Designing a nanobody against a CENP-V/GFA domain-containing protein

The target is a CENP-V/GFA domain-containing protein from Sphingomonadales: MKEVAGRPVNGSCLCGAFHFQVLGTLDNVRLCHCDLCRRGNGSAFSANCRVPRSGFTVLKDAGTLRRYESSPGAWRVFCGQCGSPAYSEVENDPDHIRIRLGTLEREASAKIVAHVWVGSKAAWDLIEDSLPCFQEAADPPMEARQC

The starting nanobody, numbered sequentially along its chain: EVQLQASGGGLVQAGGSLRLSCAASGRTSSSLAMAWFRQAPGKEREFVTAISVPYGSPSYTDSVKGRFTISRDNAKNTVYLEMNSLKPEDTAVYYCATNDGGNGGGYKRPEGYKYWGQGTQVTVSS

Modelled complex:
Amino acid sequence: MKEVAGRPVNGSCLCGAFHFQVLGTLDNVRLCHCDLCRRGNGSAFSANCRVPRSGFTVLKDAGTLRRYESSPGAWRVFCGQCGSPAYSEVENDPDHIRIRLGTLEREASAKIVAHVWVGSKAAWDLIEDSLPCFQEAADPPMEARQC
Amino acid sequence: EVQLQASGGGLVQAGGSLRLSCAASGRTSSSLAMAWFRQAPGKEREFVTAISVPYGSPSYTDSVKGRFTISRDNAKNTVYLEMNSLKPEDTAVYYCATNDGGNGGGYKRPEGYKYWGQGTQVTVSS
């Protein structure tokens, strides 16, 4: 299937109980190395994209979605059946969600723009790309640092 | 290394108000949350409130919701706790804490925090 700009991108959890679509471009993907992202995903980092909630549609009622408040006012939503991380919600940013790109169909088009929270990067992980690295979040603008 | 200095405690009558401050210095770039815990005599240290460093969102234990407000001044690396409608059961030593992003343990448990300030005593008389 050929992806066209503006067409929905499909995603699901590992077991398939939860399906969704995201409308819009995934052009600001961040690789987050903070402790919460590493532990929450069981990985070296989390690939996240902040998208408007209005462009996010649940296609299949998971019934099994669970939420964990991993920091004050920040909720990690995951499938309670298979454990797949799906997205996060932030109380102070209610009109957006942060999609875990691992849930997206393989063919989804996305642009990774930065590594963030690299001060918390796992020692066994190695960054070998040329993307900018930020010690904390890159929202608002911050001076990039070499990795 | 992060150093935390808590201040603002004191003696106040029930129904009164106090404002606590916690100034952070040193390497705070990895902190994900700043929190207040309290410990009454003979009791374990308990969670009171925390604020998300990246997002500024607060969380409160049930017994202080609506009475306490946490805020953060990012420019000064200082966290404040406004305590209103104080009750005798709020009497405790109040500790501020922050993590360095590597501890685990969650944000509502003392194990989730690596750096701790000196306590400041809050006493609420009936």

All structures and binding outcomes here are computed by a model rather than measured.

What happens when the binder changes G to S at position 56 in CDR2, and G to R at 101 and G to K at 106 in CDR3? Result: predicted affinity decreases. G56 had a backbone hydrogen bond to the target's N92, while the other two glycines only grazed the target. The model cannot place this mutant reliably, and no single change can be blamed.

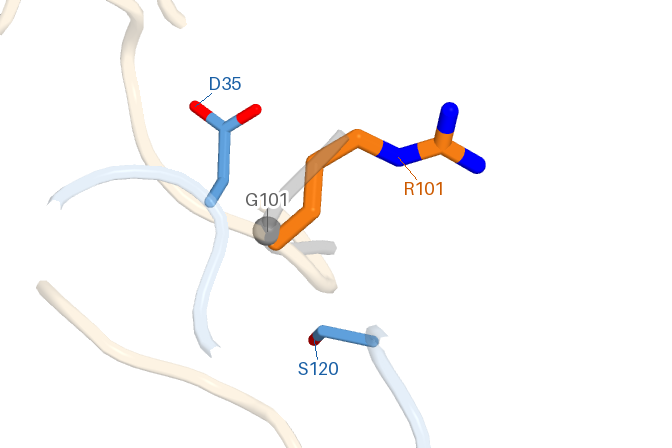
G to R at 101, overlaid on the earlier pose near D35 and S120, with the old side chain gray, the new one orange and target residues blue. Each close-up shows one of several predicted models, with close polar atoms joined by dashes; the text follows the consensus of the predictions, so the two can differ.

What about S to P at position 52, in CDR2? Result: by the model, this mutant is far less likely to bind. S52 rested against the target's P72, and now no dependable pose emerges. Proline restricts the backbone, which may distort the loop.

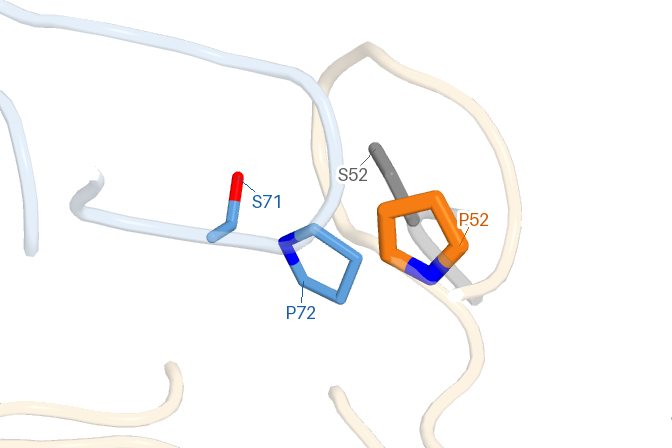
S to P at 52, with target S71 and P72.

How does Y to F at position 107, in CDR3, fare? Result: predicted affinity increases, making this the running best. F107 gives up tyrosine's hydrogen bond to the target's E69 but lies along the whole stretch from E69 to P72. The binder's S59 now hydrogen-bonds to E69, K108 forms a salt bridge with it, and A33 meets P72. Removing the hydroxyl may free E69 for better partners.

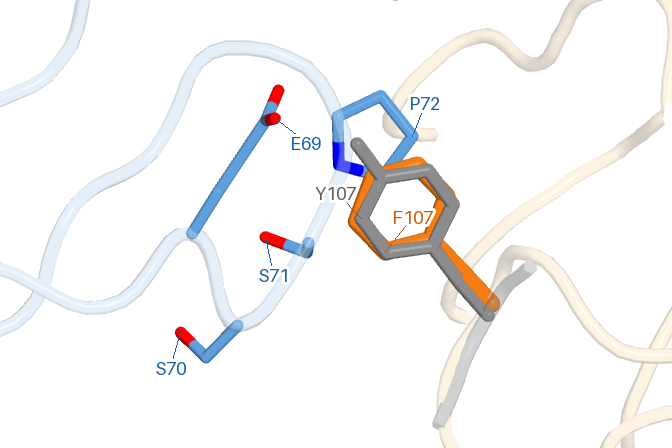
Y to F at 107, with target E69 through P72.

What if L to F at position 32, in CDR1, joins S to P at 52 and S to G at 57? Result: predicted affinity falls sharply. The binder's L32 touched the target's L36 and W117, and S57 hydrogen-bonded to the backbone of P72. The mutant has no reliable pose. The proline was damaging alone, so it may be explanation enough.

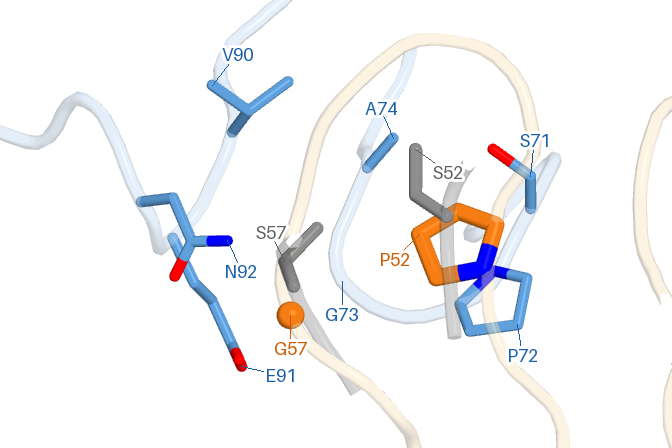
S to G at 57 and S to P at 52, with target residues including P72, G73 and N92.

And G to W at position 102, in CDR3? Result: the model finds this mutant more likely to bind, and it becomes the running best. Glycine hardly reached the target's helical D35 and R39. Tryptophan lies against both and L36, and adds a backbone hydrogen bond to D35. Its broad ring probably covers surface that was going unused.

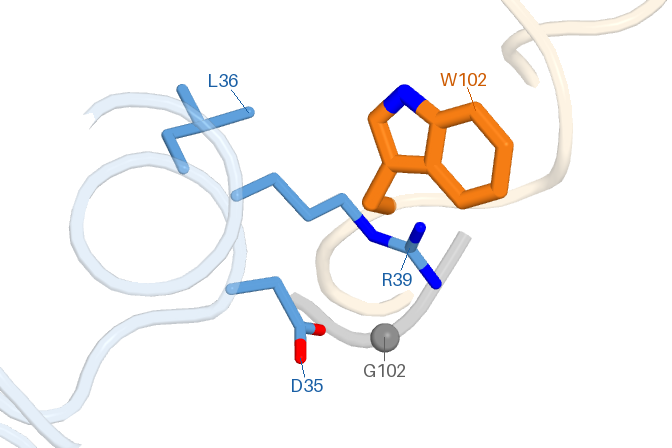
G to W at 102, with target D35, L36 and R39.

What does S to Y at position 31, in CDR1, do? Result: predicted affinity holds about level, so the change is not kept. Serine had no consistent partner, whereas tyrosine reaches the target's C34 and W117. Added contact does not always bring a predicted gain.

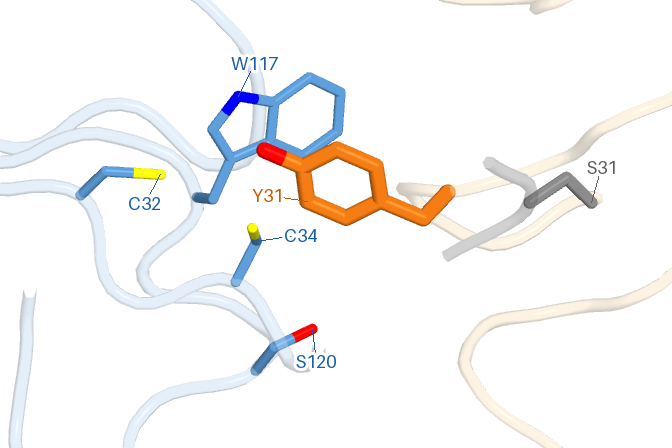
S to Y at 31, with target residues including C34 and W117.

How about F to V at position 107? Result: the mutant is much less likely to bind, by the model. Valine keeps the target's S71 and P72 but loses E69 and S70, apparently too short to span the stretch. A new hydrogen bond from the binder's S52 to S71 does not compensate.

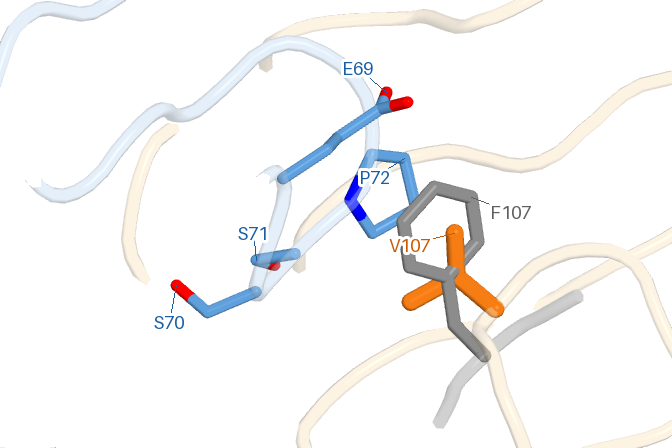
F to V at 107, with target E69 through P72.

What comes of S to R at position 29, Y to T at 55 and D to Y at 100, one in each CDR? Result: predicted affinity decreases. Positions 29 and 100 make little or no contact either way. T55 retains the backbone hydrogen bond to the target's N92 but loses the ring's packing against A74 and V90, a plausible cause that is not isolated here. The binder's S57 also shifts its hydrogen bond from P72 to N92.

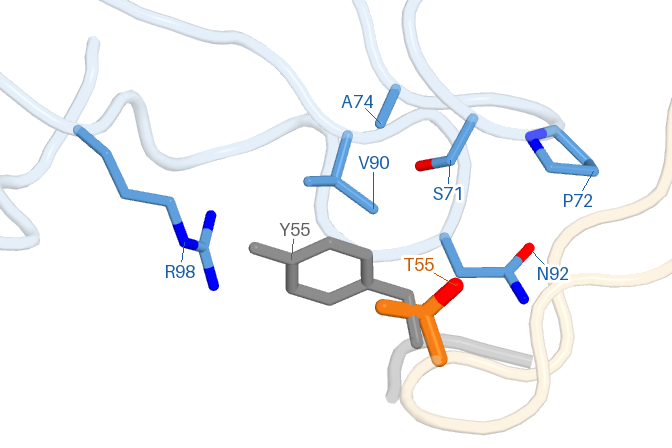
Y to T at 55, with target residues including A74, V90 and N92.

What about K to R at position 108, in CDR3? Result: the model sees about the same chance of binding, and the running best stands. Either positive side chain forms the salt bridge with the target's E69.

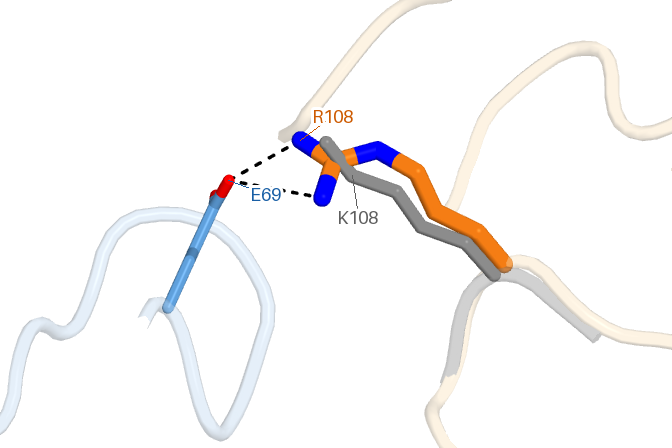
K to R at 108, with target E69.

How does F to S at position 107 fare? Result: predicted affinity drops steeply. The model no longer settles on a pose, probably because a small polar side chain cannot replace the ring's packing along the target's E69 to P72.

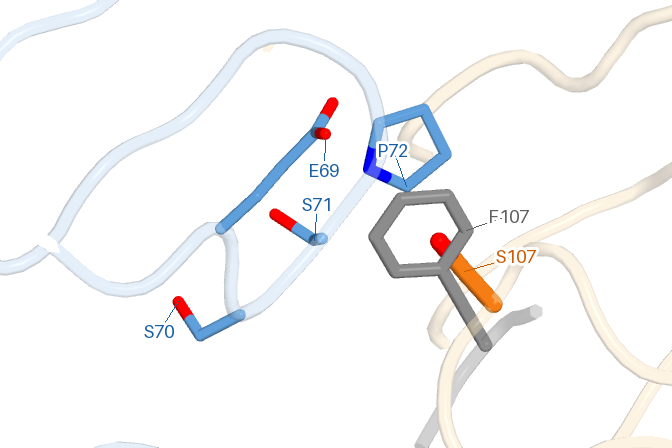
F to S at 107, with target E69 through P72.

What does G to E at position 56 do? Result: predicted affinity is essentially unchanged, so glycine stays. G56 only brushes the target's N92 in the running best, and E56 makes a backbone hydrogen bond to it. The new charge finds no partner.

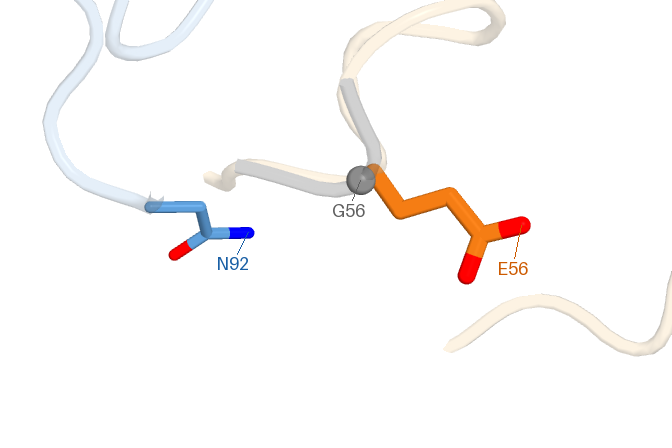
G to E at 56, with target N92.

And S to A at position 52? Result: by the model, binding is about as likely as before, and serine is retained. Alanine has a lighter touch on the target's P72, the binder's Y55 loses V90, and S57 trades its hydrogen bond to P72 for one to N92. The hydroxyl at 52 seems dispensable.

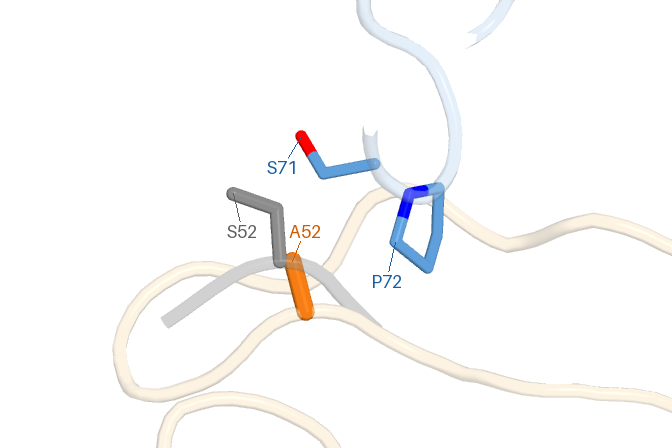
S to A at 52, with target S71 and P72.

What happens with S to T at position 30, L to G at 32 and G to F at 106? Result: the model rates binding less likely. T30 and F106 only skim the target, while G32 gives up leucine's packing on the target's L36 and W117. That hydrophobic loss may be the cause, although the binder's S31 now meets W117.

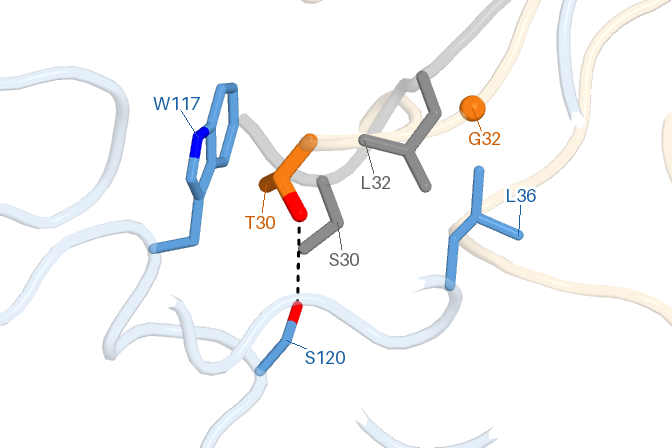
S to T at 30 and L to G at 32, with target L36, W117 and S120.

What about S to T at position 29, S to T at 57 and S to Y at 59? Result: there is a large decrease in predicted affinity. T29 stays peripheral, and T57 preserves the hydrogen bond to the target's P72 backbone. Y59 packs against E69 but loses serine's hydrogen bond to it, and the salt bridge from the binder's K108 disappears. Crowding around E69 is a reasonable suspect, though untested alone.

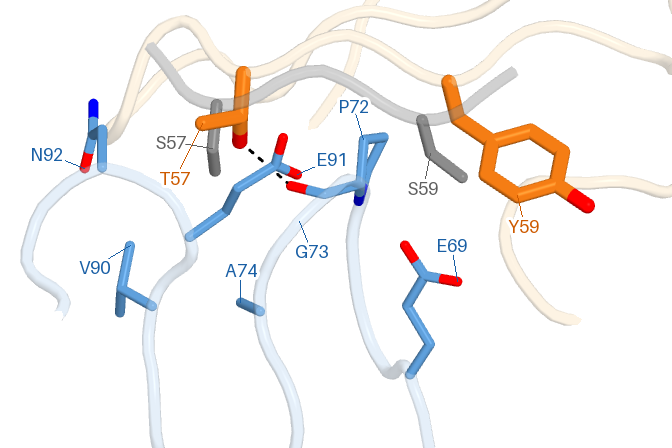
S to T at 57 and S to Y at 59, with target residues including E69, P72 and N92.

How does A to Q at position 50, in CDR2, fare? Result: binding becomes far less likely, by the model. Alanine sat against the target's P72, and with glutamine no trustworthy pose appears. There is probably no room for a longer polar side chain.

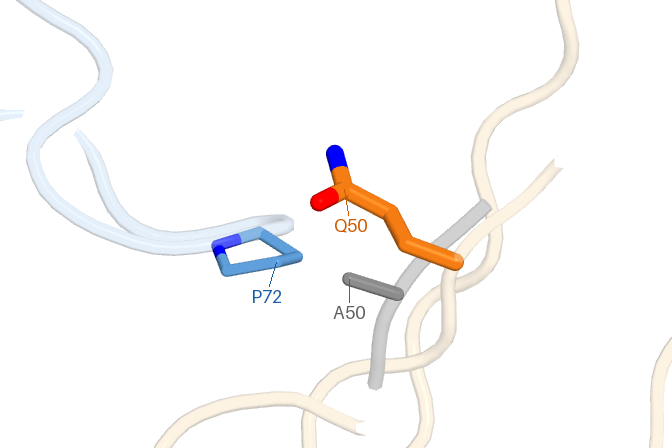
A to Q at 50, with target P72.

What does F to T at position 107 do? Result: predicted affinity decreases greatly. Of the ring's partners on the target, threonine keeps only P72, and the binder's L32 also slips off W117. Like valine, it seems to lack the reach.

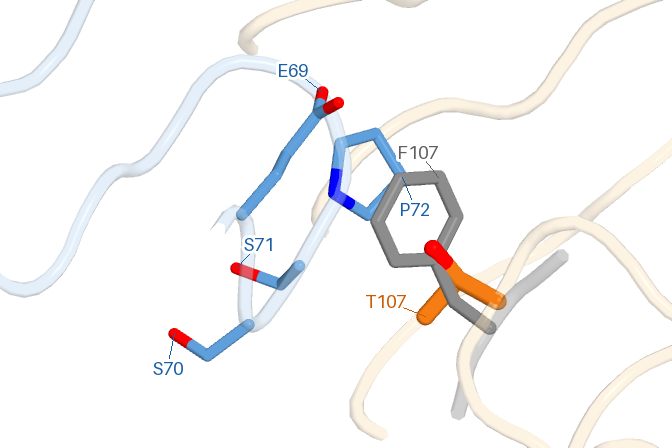
F to T at 107, with target E69 through P72.

What if S to Q at position 30, S to T at 57 and K to R at 108 come together? Result: predicted affinity increases, and all three enter the running best. Where S30 had no stable contact, Q30 lies against the target's W117 and G119 and hydrogen-bonds to S120, including its backbone. T57 keeps its bond to P72 and adds packing on N92, while R108 maintains the E69 salt bridge. Arginine alone made little difference, so glutamine's reach is a likely contributor, but it cannot be separated from the threonine.

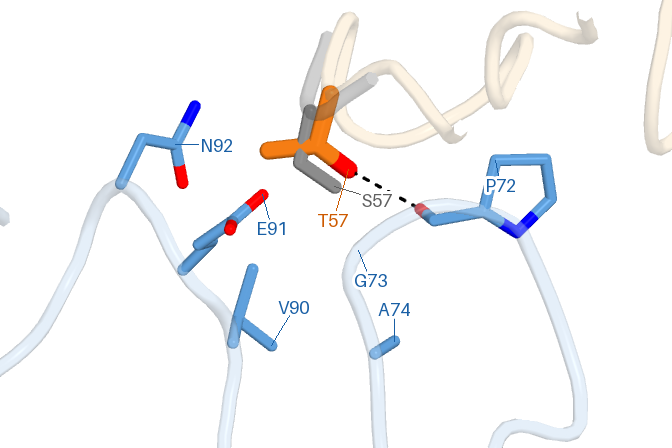
S to T at 57, with target residues including P72, G73 and N92.

And F to A at position 107? Result: the model makes this mutant much less likely to bind. A107 forms a backbone hydrogen bond with the target's S70 but no longer packs on E69 or S70. The pose shifts, bringing the binder's Y55 onto W117 and A137 and pulling Q30 off G119 and S120. The ring seems to help hold the whole binder in position.

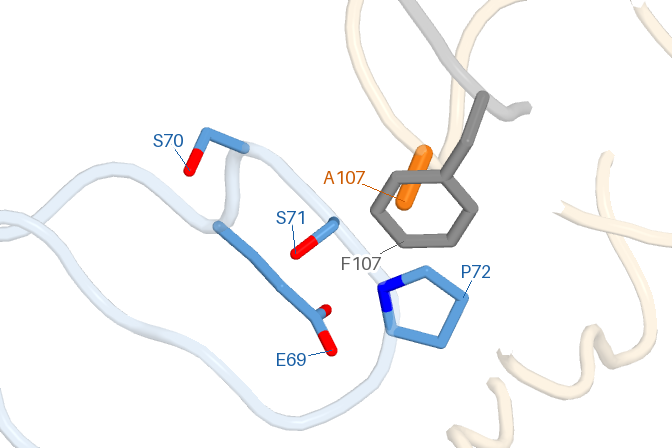
F to A at 107, with target E69 through P72.

The best design overall carries Q30, T57, W102, F107 and R108. It has a confidently modelled interface and is predicted to be far more likely to bind than the start: EVQLQASGGGLVQAGGSLRLSCAASGRTSQSLAMAWFRQAPGKEREFVTAISVPYGTPSYTDSVKGRFTISRDNAKNTVYLEMNSLKPEDTAVYYCATNDGWNGGGFRRPEGYKYWGQGTQVTVSS

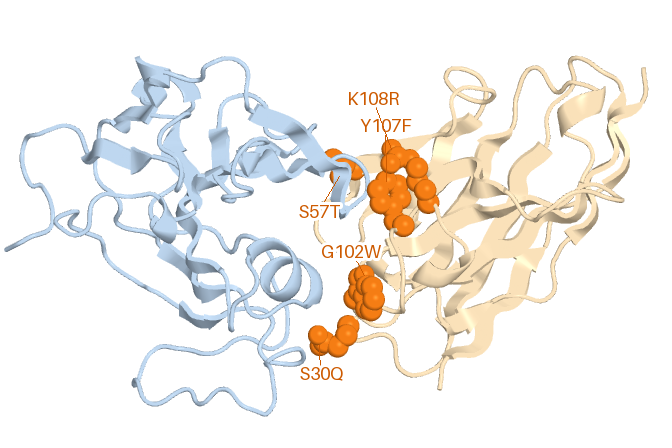
The final complex, target pale blue and binder pale orange, with side chains that differ from the start as orange spheres.

The predictions favor a binder built around the target's E69 to P72 stretch. They call for phenylalanine at binder position 107, small residues at 50 and 52 beside P72, and serine at 59 with a positive charge at 108 to meet E69. Around this center, they favor tryptophan at 102 against the target's D35 and R39, and are consistent with leucine at 32 on L36 and W117, tyrosine at 55 on A74 and V90, glutamine at 30 reaching S120, and threonine at 57 bonding to the P72 backbone.

The model most clearly disfavors a smaller side chain at binder position 107, proline at 52 and glutamine at 50. Shrinking 32 or 55 and enlarging 59 also look risky, although those changes appear only in combination.